# Side-chain changes in a minibinder against a bacterial AB hydrolase-1 domain-containing protein

Target sequence (possibly one domain of the protein): MDPRVTYWHLGMHMNMDITRFLVEGREDQYLRHFFRDFAYNPNAFSEDDVQFYVMQMRQPGNLRASLNHYGYIPQMAEQTKELTRNKLAVPMLAWAGRRSFGDHCFDCAKAIASSAEGGVIEQCGHWVFEENPDFIVGRLNEFWPRYS

Starting design, a 78-residue minibinder: MKNLRKFYKKLRDSIEDQLKNMPDSPLKKSLEEFLKELDDILKDIDDGKPRKEFFAHLFFPSLHFQSFDGKHPVVIFT

Predicted structure:
């Protein structure tokens, strides 16, 4: 995980007014930067994909609604602390890209659930669905039968 | 939308296949509901319709699989 990329983007997105000022009118350039900087696989997003997400971001209210999610991070952190004391009784499957949250995702799952499996997706960034769909589906094919 | 559609299609087909011989359970019901959601997602991709979930998953991709209640397995990919 590159702290210059991860922490900077996390901090900026928690500041809605500055982010909106920088992004409105420049959605294409912003998304291309965001996709590139968080990807391991440079082919994660085609040109059609970029234009689709630009259209989504330009819909009235969508940028604001997405940035509002970052405002809940402190509450989510407090909920996670409680789960370390009173773990989830249900099984948990947790995987993250090496260039994304890496080891932290499965480590957190082990801390908050009584039964957890998972690990790190090698050669994969933040865009796990776009970068390695076959890996994800494969892990789910192994997981669901164990708990059906 | 090649890579995202490819993912949802593969996931949808895998869940449909898993459901064929799955014994009745709360997990089976949750996966049946998820299959219906995946069909709606694929239709909206194919129709070019906007969905807030397409944009939101860029920031919180693990949340796409957290529609299950607290009584079923939890899945996170991020």
């Amino acid at each position: 995980m590159d702290p210059r990329v991860t922490y900077w983007h996390l901090g900026m997105h928690m500041n809605m007014d500055i982010t909106r000022f920088l992004v409105e009118g420049r959605e294409d350039q912003y998304l291309r930067h965001f996709f590139r900087d968080f990807a391991y696989n440079p082919n994660a997003f085609s040109e059609d994909d970029v234009q689709f997400y630009v259209m989504q971001m330009r819909q009235p209210g969508n940028l604001r609604a997405s940035l509002n999610h970052y405002g809940y991070i402190p509450q989510m952190a407090e909920q996670t602390k409680e789960l370390t004391r009173n773990k989830l009784a249900v099984p948990m499957l947790a995987w993250a890209g090496r260039r994304s949250f890496g080891d932290h995702c499965f480590d957190c799952a082990k801390a908050i659930a009584s039964s957890a499996e998972g690990g790190v997706i090698e050669q994969c960034g933040h865009w796990v669905f776009e970068e390695n769909p076959d890996f994800i589906v494969g892990r789910l094919n192994e997981f669901w039968p164990r708990y059906s | 939308m090649k890579n995202l559609r490819k993912f949802y299609k593969k996931l949808r087909d895998s869940i449909e296949d898993q459901l064929k011989n799955m014994p009745d359970s709360p997990l089976k019901k949750s996966l049946e509901e998820f299959l219906k959601e995946l069909d709606d997602i694929l239709k909206d991709i194919d129709d070019g319709k906007p969905r807030k979930e397409f944009f939101a998953h860029l920031f919180f991709p693990s949340l796409h699989f957290q529609s299950f209640d607290g009584k079923h397995p939890v899945v996170i990919f991020t």

The site spanned helices, loops and a strand of the target hydrolase. Binder helix 1 lay against target Phe129 and the helix running from target Pro133 to Tyr147, whose far end met binder helix 2. Binder helix 3 sat among target Tyr53, Met57, Ser66 and Tyr70, while binder strand 2 formed backbone hydrogen bonds along target Pro91 to Gly97.

All structures and binding outcomes here are predictions, untested by experiment. Each variant was made from, and compared with, the best design so far. Residues belong to the binder unless marked as the target's.

## 1. Lys10Leu and Val75Ile

Lys10 in helix 1 formed a salt bridge with target Asp134, and Val75 in strand 2 sat among target Leu93, Leu140, Phe143 and Trp144. The ranking was essentially unchanged, and the starting design was kept. Ile75 met the same hydrophobic partners, while Leu10 gave up the salt bridge but lay against target Pro133 and Asp134. Both changes appeared tolerable, although opposing effects could have cancelled.

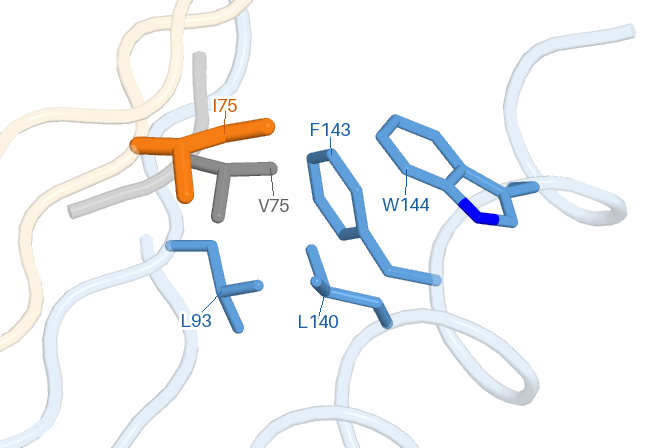
Val75Ile, with the old side chain in gray, the new one in orange, and target Leu93, Leu140, Phe143 and Trp144 in blue. Here and below, any dashes link polar atoms that lie close in one sampled model; some don't hold up in repeat predictions, and the text doesn't count them.

## 2. Lys10Leu, Gln18Val and Val75Ala

The same two positions changed along with Gln18, a helix 1 residue that grazed target Asn141, Trp144 and Pro145. This variant ranked far lower. Val18 remained peripheral and Leu10 touched target Asp134 and Val137, but Ala75 reached only target Leu93. An underfilled hydrophobic pocket was a plausible cause, though that change was not isolated.

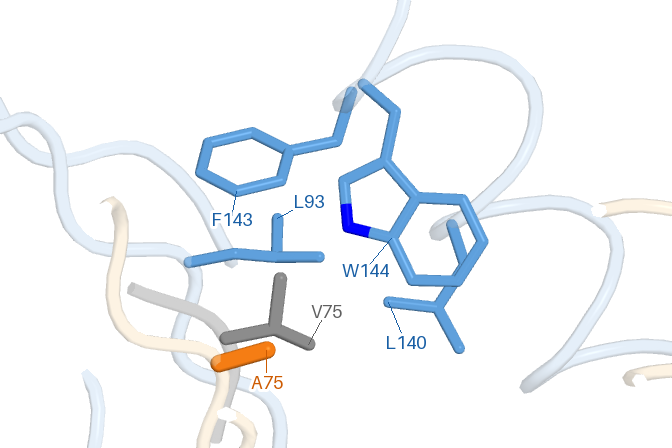
Val75Ala with target Leu93, Leu140, Phe143 and Trp144.

## 3. Asn3Gln, Lys10Leu and Leu27Ile

Asn3 in helix 1 hydrogen-bonded to the backbone of target Asn43 and Ala44, Lys10 paired with target Asp134, and Leu27 in helix 2 touched target Trp144, Tyr147 and Ser148. The changes were predicted to weaken binding. The longer Gln3 bonded to the backbone of target Glu130 instead, Ile27 lost target Trp144, and the salt bridge disappeared. Side-chain length at position 3 and branching at position 27 may both have mattered.

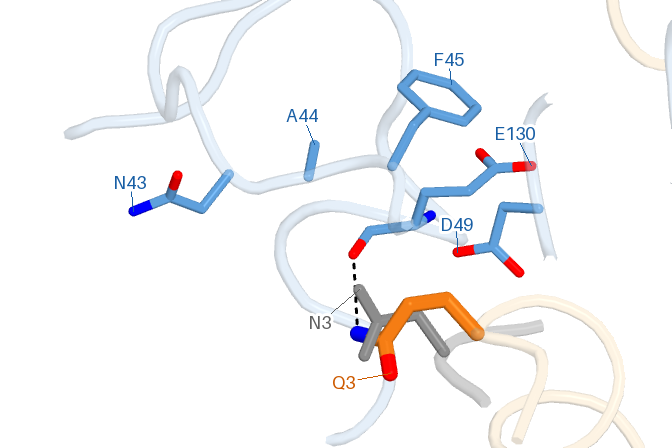
Asn3Gln beside target Asn43, Ala44 and Glu130.

## 4. Phe55Trp, Phe59Lys and Phe60Trp

In helix 3, Phe55 touched target Gln56, Met57, Asn62 and Ser66, and Phe59 met target His13, Ser66 and Tyr70. Phe60, in the following loop, rested on target His69. The modelled interface deteriorated. Trp55 kept the same partners, but Trp60 made little contact, and Lys59 lost target His13 and Tyr70. Its new hydrogen bond to target His69 probably did not repay the lost aromatic packing.

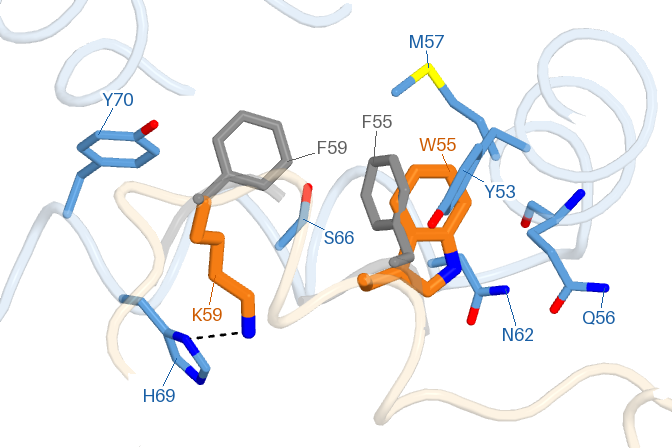
Phe59Lys and Phe55Trp near target Gln56, Met57, Ser66, His69 and Tyr70.

## 5. Leu4Glu and Pro23Glu

Leu4 in helix 1 lay against target Phe129, whereas the loop residue Pro23 only brushed target Ser148. The variant was far inferior by the score and could not be placed reliably on the target. A carboxylate near target Phe129 and Glu130 may have been unfavorable, and removing proline may have loosened the loop.

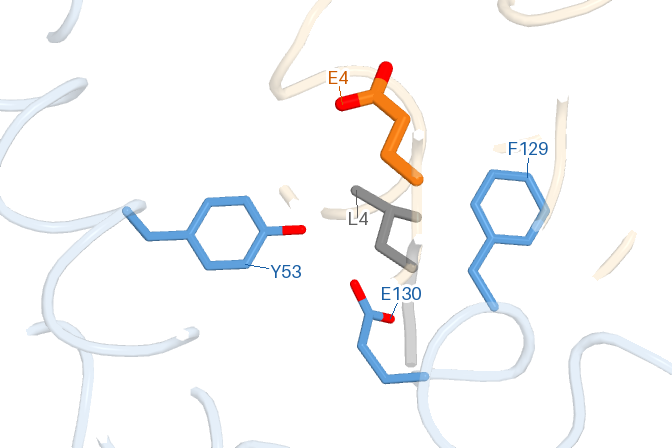
Leu4Glu with target Tyr53, Phe129 and Glu130.

## 6. Leu31Ile and Lys71Arg

Leu31 in helix 2 contacted target Trp144, and Lys71, in a loop, scarcely reached target Val90. The pair ranked much lower, with no dependable model of the complex. Isoleucine favors helices less than leucine does, but no contacts were available to explain so large an effect.

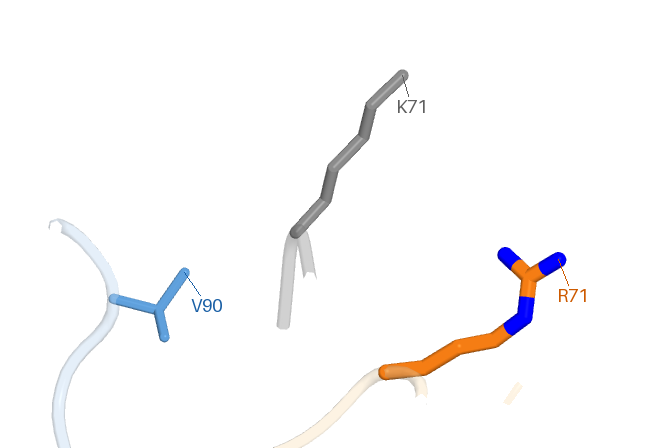
Lys71Arg near target Val90, with the variant overlaid on the earlier design's pose.

## 7. Arg51Ala, Phe54Tyr and Phe55Arg

The loop residue Arg51 made a backbone hydrogen bond to target Gln56. In helix 3, Phe54 met target Phe52, and Phe55 covered the patch around target Met57. Predicted binding weakened sharply, and the binder's placement became uncertain. Adding a hydroxyl and a charge to this nonpolar face of the helix may have disrupted its packing.

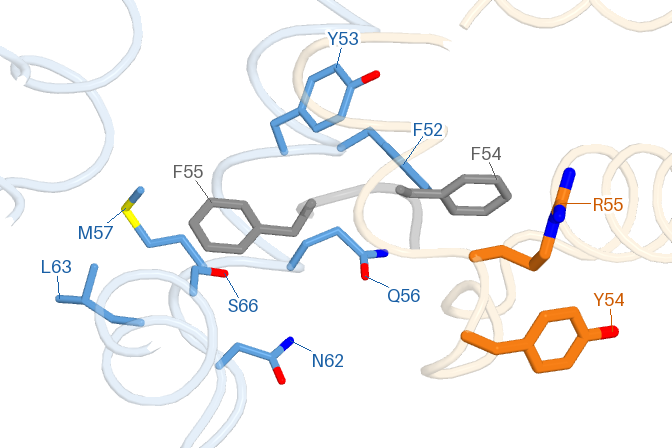
Phe55Arg and Phe54Tyr, superimposed on the earlier design's pose, with target Phe52, Gln56, Met57 and Ser66.

## 8. Pro50Ile and Val74Ile

Pro50, in a loop, made only glancing contact with target Gln56. Val74 in strand 2 paired with the backbone of target Pro91 and Leu93 and touched target Met92. The modelled interface improved, and both changes were carried forward in the best design so far. Ile50 lay against target Gln56 and Gln59, while Ile74 kept the strand pairing and also reached target Val90. Added nonpolar contact at either position could have accounted for the gain.

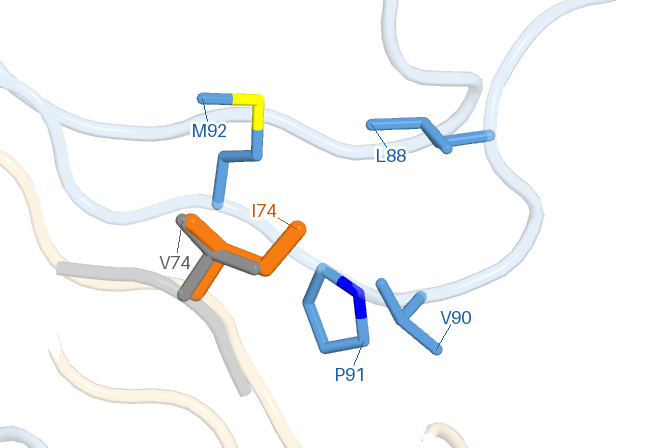
Val74Ile alongside target Leu88, Val90, Pro91 and Met92.

## 9. Gln18Asn and Ile74Tyr

Gln18 now touched target Pro145, and Ile74 lay over target Val90 and Met92. The variant ranked about the same and was not adopted. Asn18 hydrogen-bonded to target Asn141 and touched target Trp144. Tyr74 lost target Val90 but preserved the backbone pairing, which suggested that this position had room for a ring.

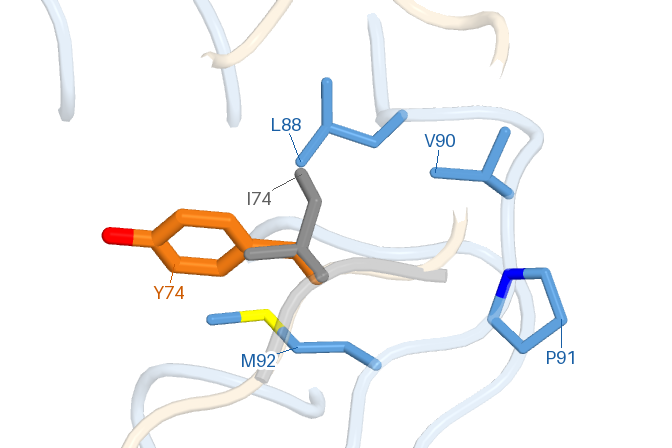
Ile74Tyr alongside target Leu88, Val90, Pro91 and Met92.

## 10. Lys10Glu and Gln18Tyr

These changes replaced the helix 1 partners of target Asp134 and Pro145, respectively. They were predicted to weaken binding greatly, and no trustworthy bound arrangement emerged. Glu10 may have repelled target Asp134, or the bulky Tyr18 may have crowded the target helix.

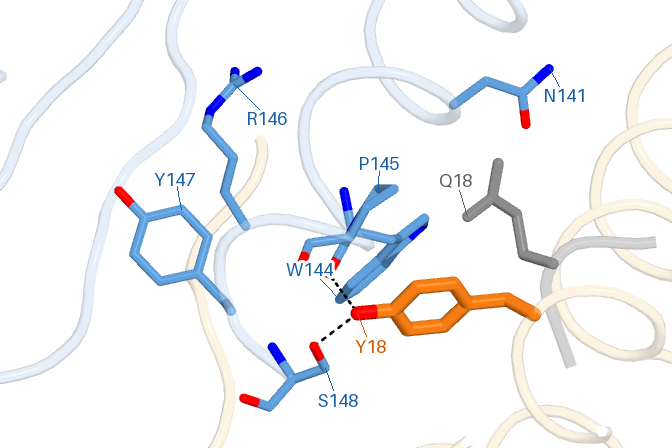
Gln18Tyr with target Asn141, Trp144 and Pro145.

## 11. Lys10Met, Leu27Phe and Phe65Leu

Lys10 held the salt bridge to target Asp134, while Leu27 and the strand 1 residue Phe65 both touched target Trp144. This combination was inferior by the score. Met10 packed against target Pro133 and Asp134 without pairing charges, Phe27 retained its predecessor's partners, and Leu65 shifted to target Phe129. Val75 also lost target Trp144, so poorer coverage of that ring may have contributed.

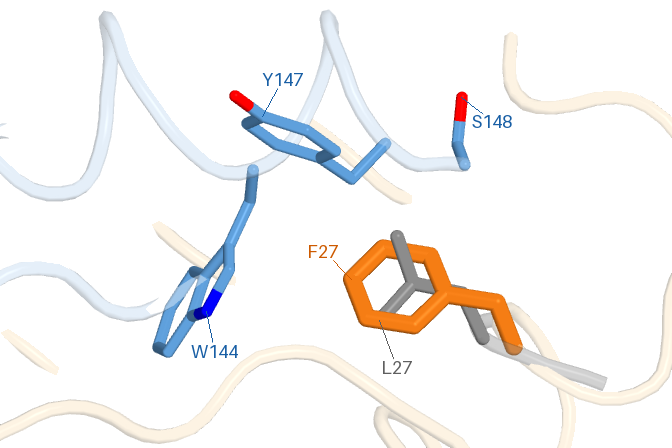
Leu27Phe beside target Trp144, Tyr147 and Ser148.

## 12. Lys10Tyr and His57Ala

Lys10 paired with target Asp134, and His57 in helix 3 rested on target Phe129 while hydrogen-bonding to target Glu130. The variant ranked far lower, and its docking was unresolved. Neither replacement could reproduce the original interaction with an acidic target residue, which offered one possible reason.

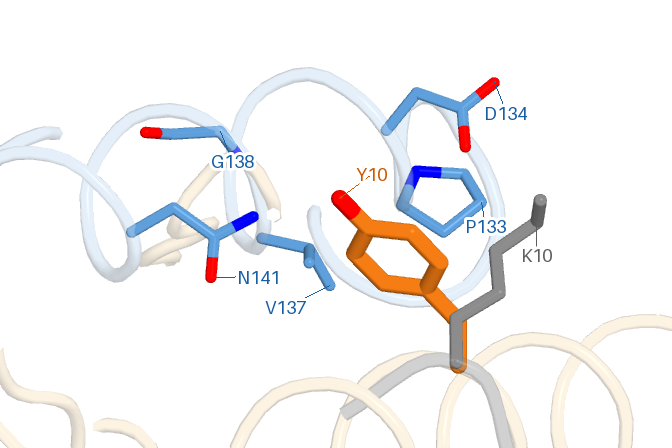
Lys10Tyr, overlaid on the earlier design's pose, with target Pro133, Asp134 and Val137.

## 13. Ser14Asn, Phe55Leu and Leu63Glu

Ser14 in helix 1 hydrogen-bonded to target Asn141, Phe55 covered the patch around target Met57, and Leu63 in strand 1 touched target Phe129. By the score the result was much inferior, and the complex could not be modelled with confidence. A charge against the target's Phe129 ring was one possible cause, but the three effects could not be separated.

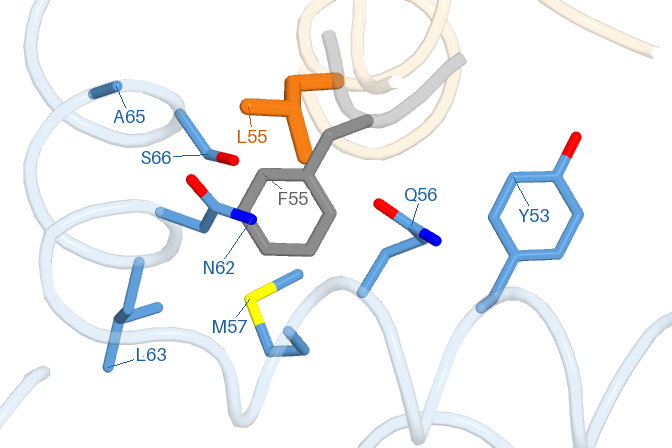
Phe55Leu among target Gln56, Met57, Asn62, Ala65 and Ser66.

## 14. Leu4Glu and Ser14Val

In helix 1, Leu4 contacted target Phe129 and Ser14 bonded to target Asn141. The modelled interface deteriorated severely. Glu4 found no stable partner, Val14 exchanged the hydrogen bond for contact with target Val137, and Lys2 and Asn3 lost their bonds to target Asp49, Asn43 and Ala44. As in variant 5, an acidic residue at position 4 may have unsettled the start of the helix.

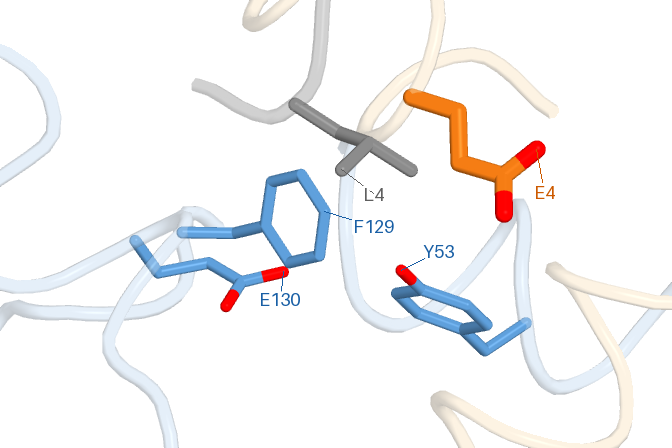
Leu4Glu near target Tyr53, Phe129 and Glu130.

## 15. Phe55Leu, Ala56Glu and Leu58Ile

Within helix 3, Phe55 lay on the patch around target Met57, Ala56 touched target His69, and Leu58 met target Phe35 and Tyr53. The changes were predicted to strengthen binding, and all three joined Ile50 and Ile74 in the best design so far.

Leu55 settled against target Asn62, Ala65 and Ser66, and Glu56 hydrogen-bonded to target Asn68. Ile58 kept both aromatic partners, reached target Met57 and made a backbone hydrogen bond to target Trp127. The helix seemed to have repacked as a unit, with Ile58 covering the methionine that Leu55 had left. Phe55Leu had also appeared in variant 13, so the accompanying changes evidently mattered.

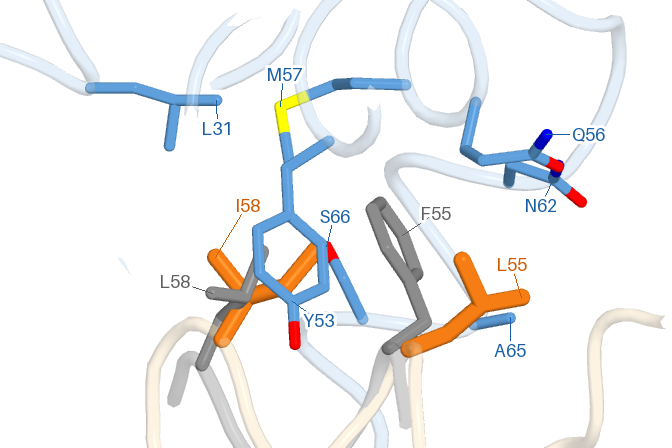
Leu58Ile and Phe55Leu with target Tyr53, Met57, Asn62, Ala65 and Ser66.

## 16. Phe7Thr and Leu63Ile

Phe7 in helix 1 nestled among target Phe129, Pro133, Ile136 and Val137, and Leu63 also touched target Phe129. This variant ranked much lower. Ile63 kept its contact, but Thr7 no longer reached target Ile136 or Val137, and the contacts of Asn3 and Leu4 shifted. Threonine was probably too small to fill this hydrophobic patch.

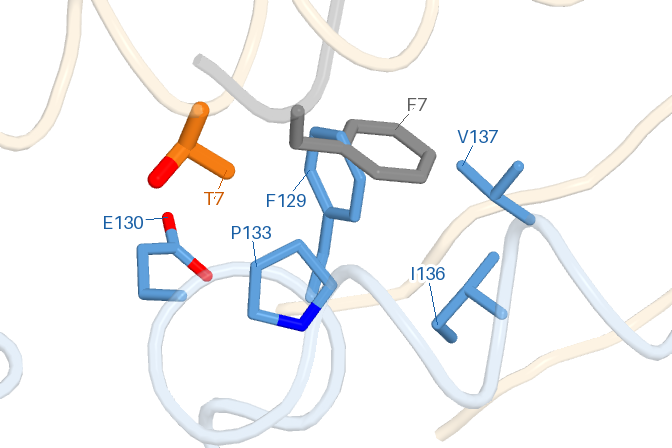
Phe7Thr with target Phe129, Pro133, Ile136 and Val137.

## 17. Leu4Gln, Phe7Leu and Ile50Val

Leu4 now lay against target Glu130, Phe7 filled the same hydrophobic patch, and Ile50 touched target Phe52 and Gln56. Binding was predicted to weaken greatly. Gln4 hydrogen-bonded to target Glu130 and Val50 kept both partners, but Leu7 fell short of target Ile136 and Val137. The parallel with Thr7 suggested that reach mattered as well as hydrophobicity, although the other changes may have contributed.

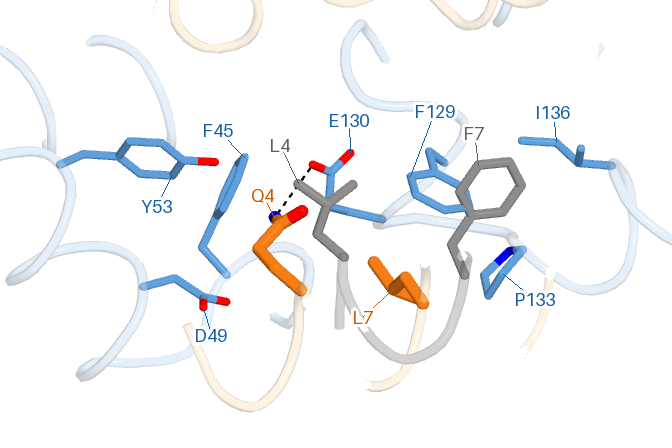
Phe7Leu and Leu4Gln near target Phe129, Glu130, Pro133 and Ile136.

## The final design and the target's preferences

Variant 15 was the best overall. Carrying Pro50Ile, Phe55Leu, Ala56Glu, Leu58Ile and Val74Ile, it ranked far higher than the starting design, and its interface was predicted with confidence.

Final sequence: MKNLRKFYKKLRDSIEDQLKNMPDSPLKKSLEEFLKELDDILKDIDDGKIRKEFLEHIFFPSLHFQSFDGKHPIVIFT

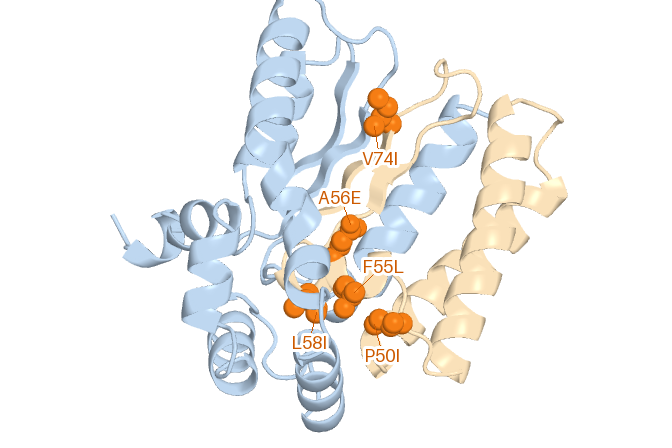
The final complex, with the target in pale blue, the binder in pale orange, and side chains that differ from the start as orange spheres.

Because every variant combined changes, preferences at single positions remain inferences. The predictions favored a binder strand paired with target Pro91 to Gly97, with isoleucine or tyrosine at position 74 and valine or isoleucine filling the pocket at 75. Nearby, they favored keeping Leu27, Leu31 and Phe65 around target Trp144. On helix 1, the preferred set was a short amide at 3, leucine at 4, a large aromatic side chain at 7 and serine at 14. Lys10 paired with target Asp134, although leucine was tolerated there in one combination.

In and around helix 3, the predictions favored aliphatic side chains at 50, 55 and 58, hydrogen bonds from Glu56 and His57 to target Asn68 and Glu130, and phenylalanines at 59 and 60 against target Tyr70. They disfavored combinations that shrank positions 7, 57 or 75, placed acidic residues at 4, 10 or 63, or put positive charges into the packing positions 55 and 59.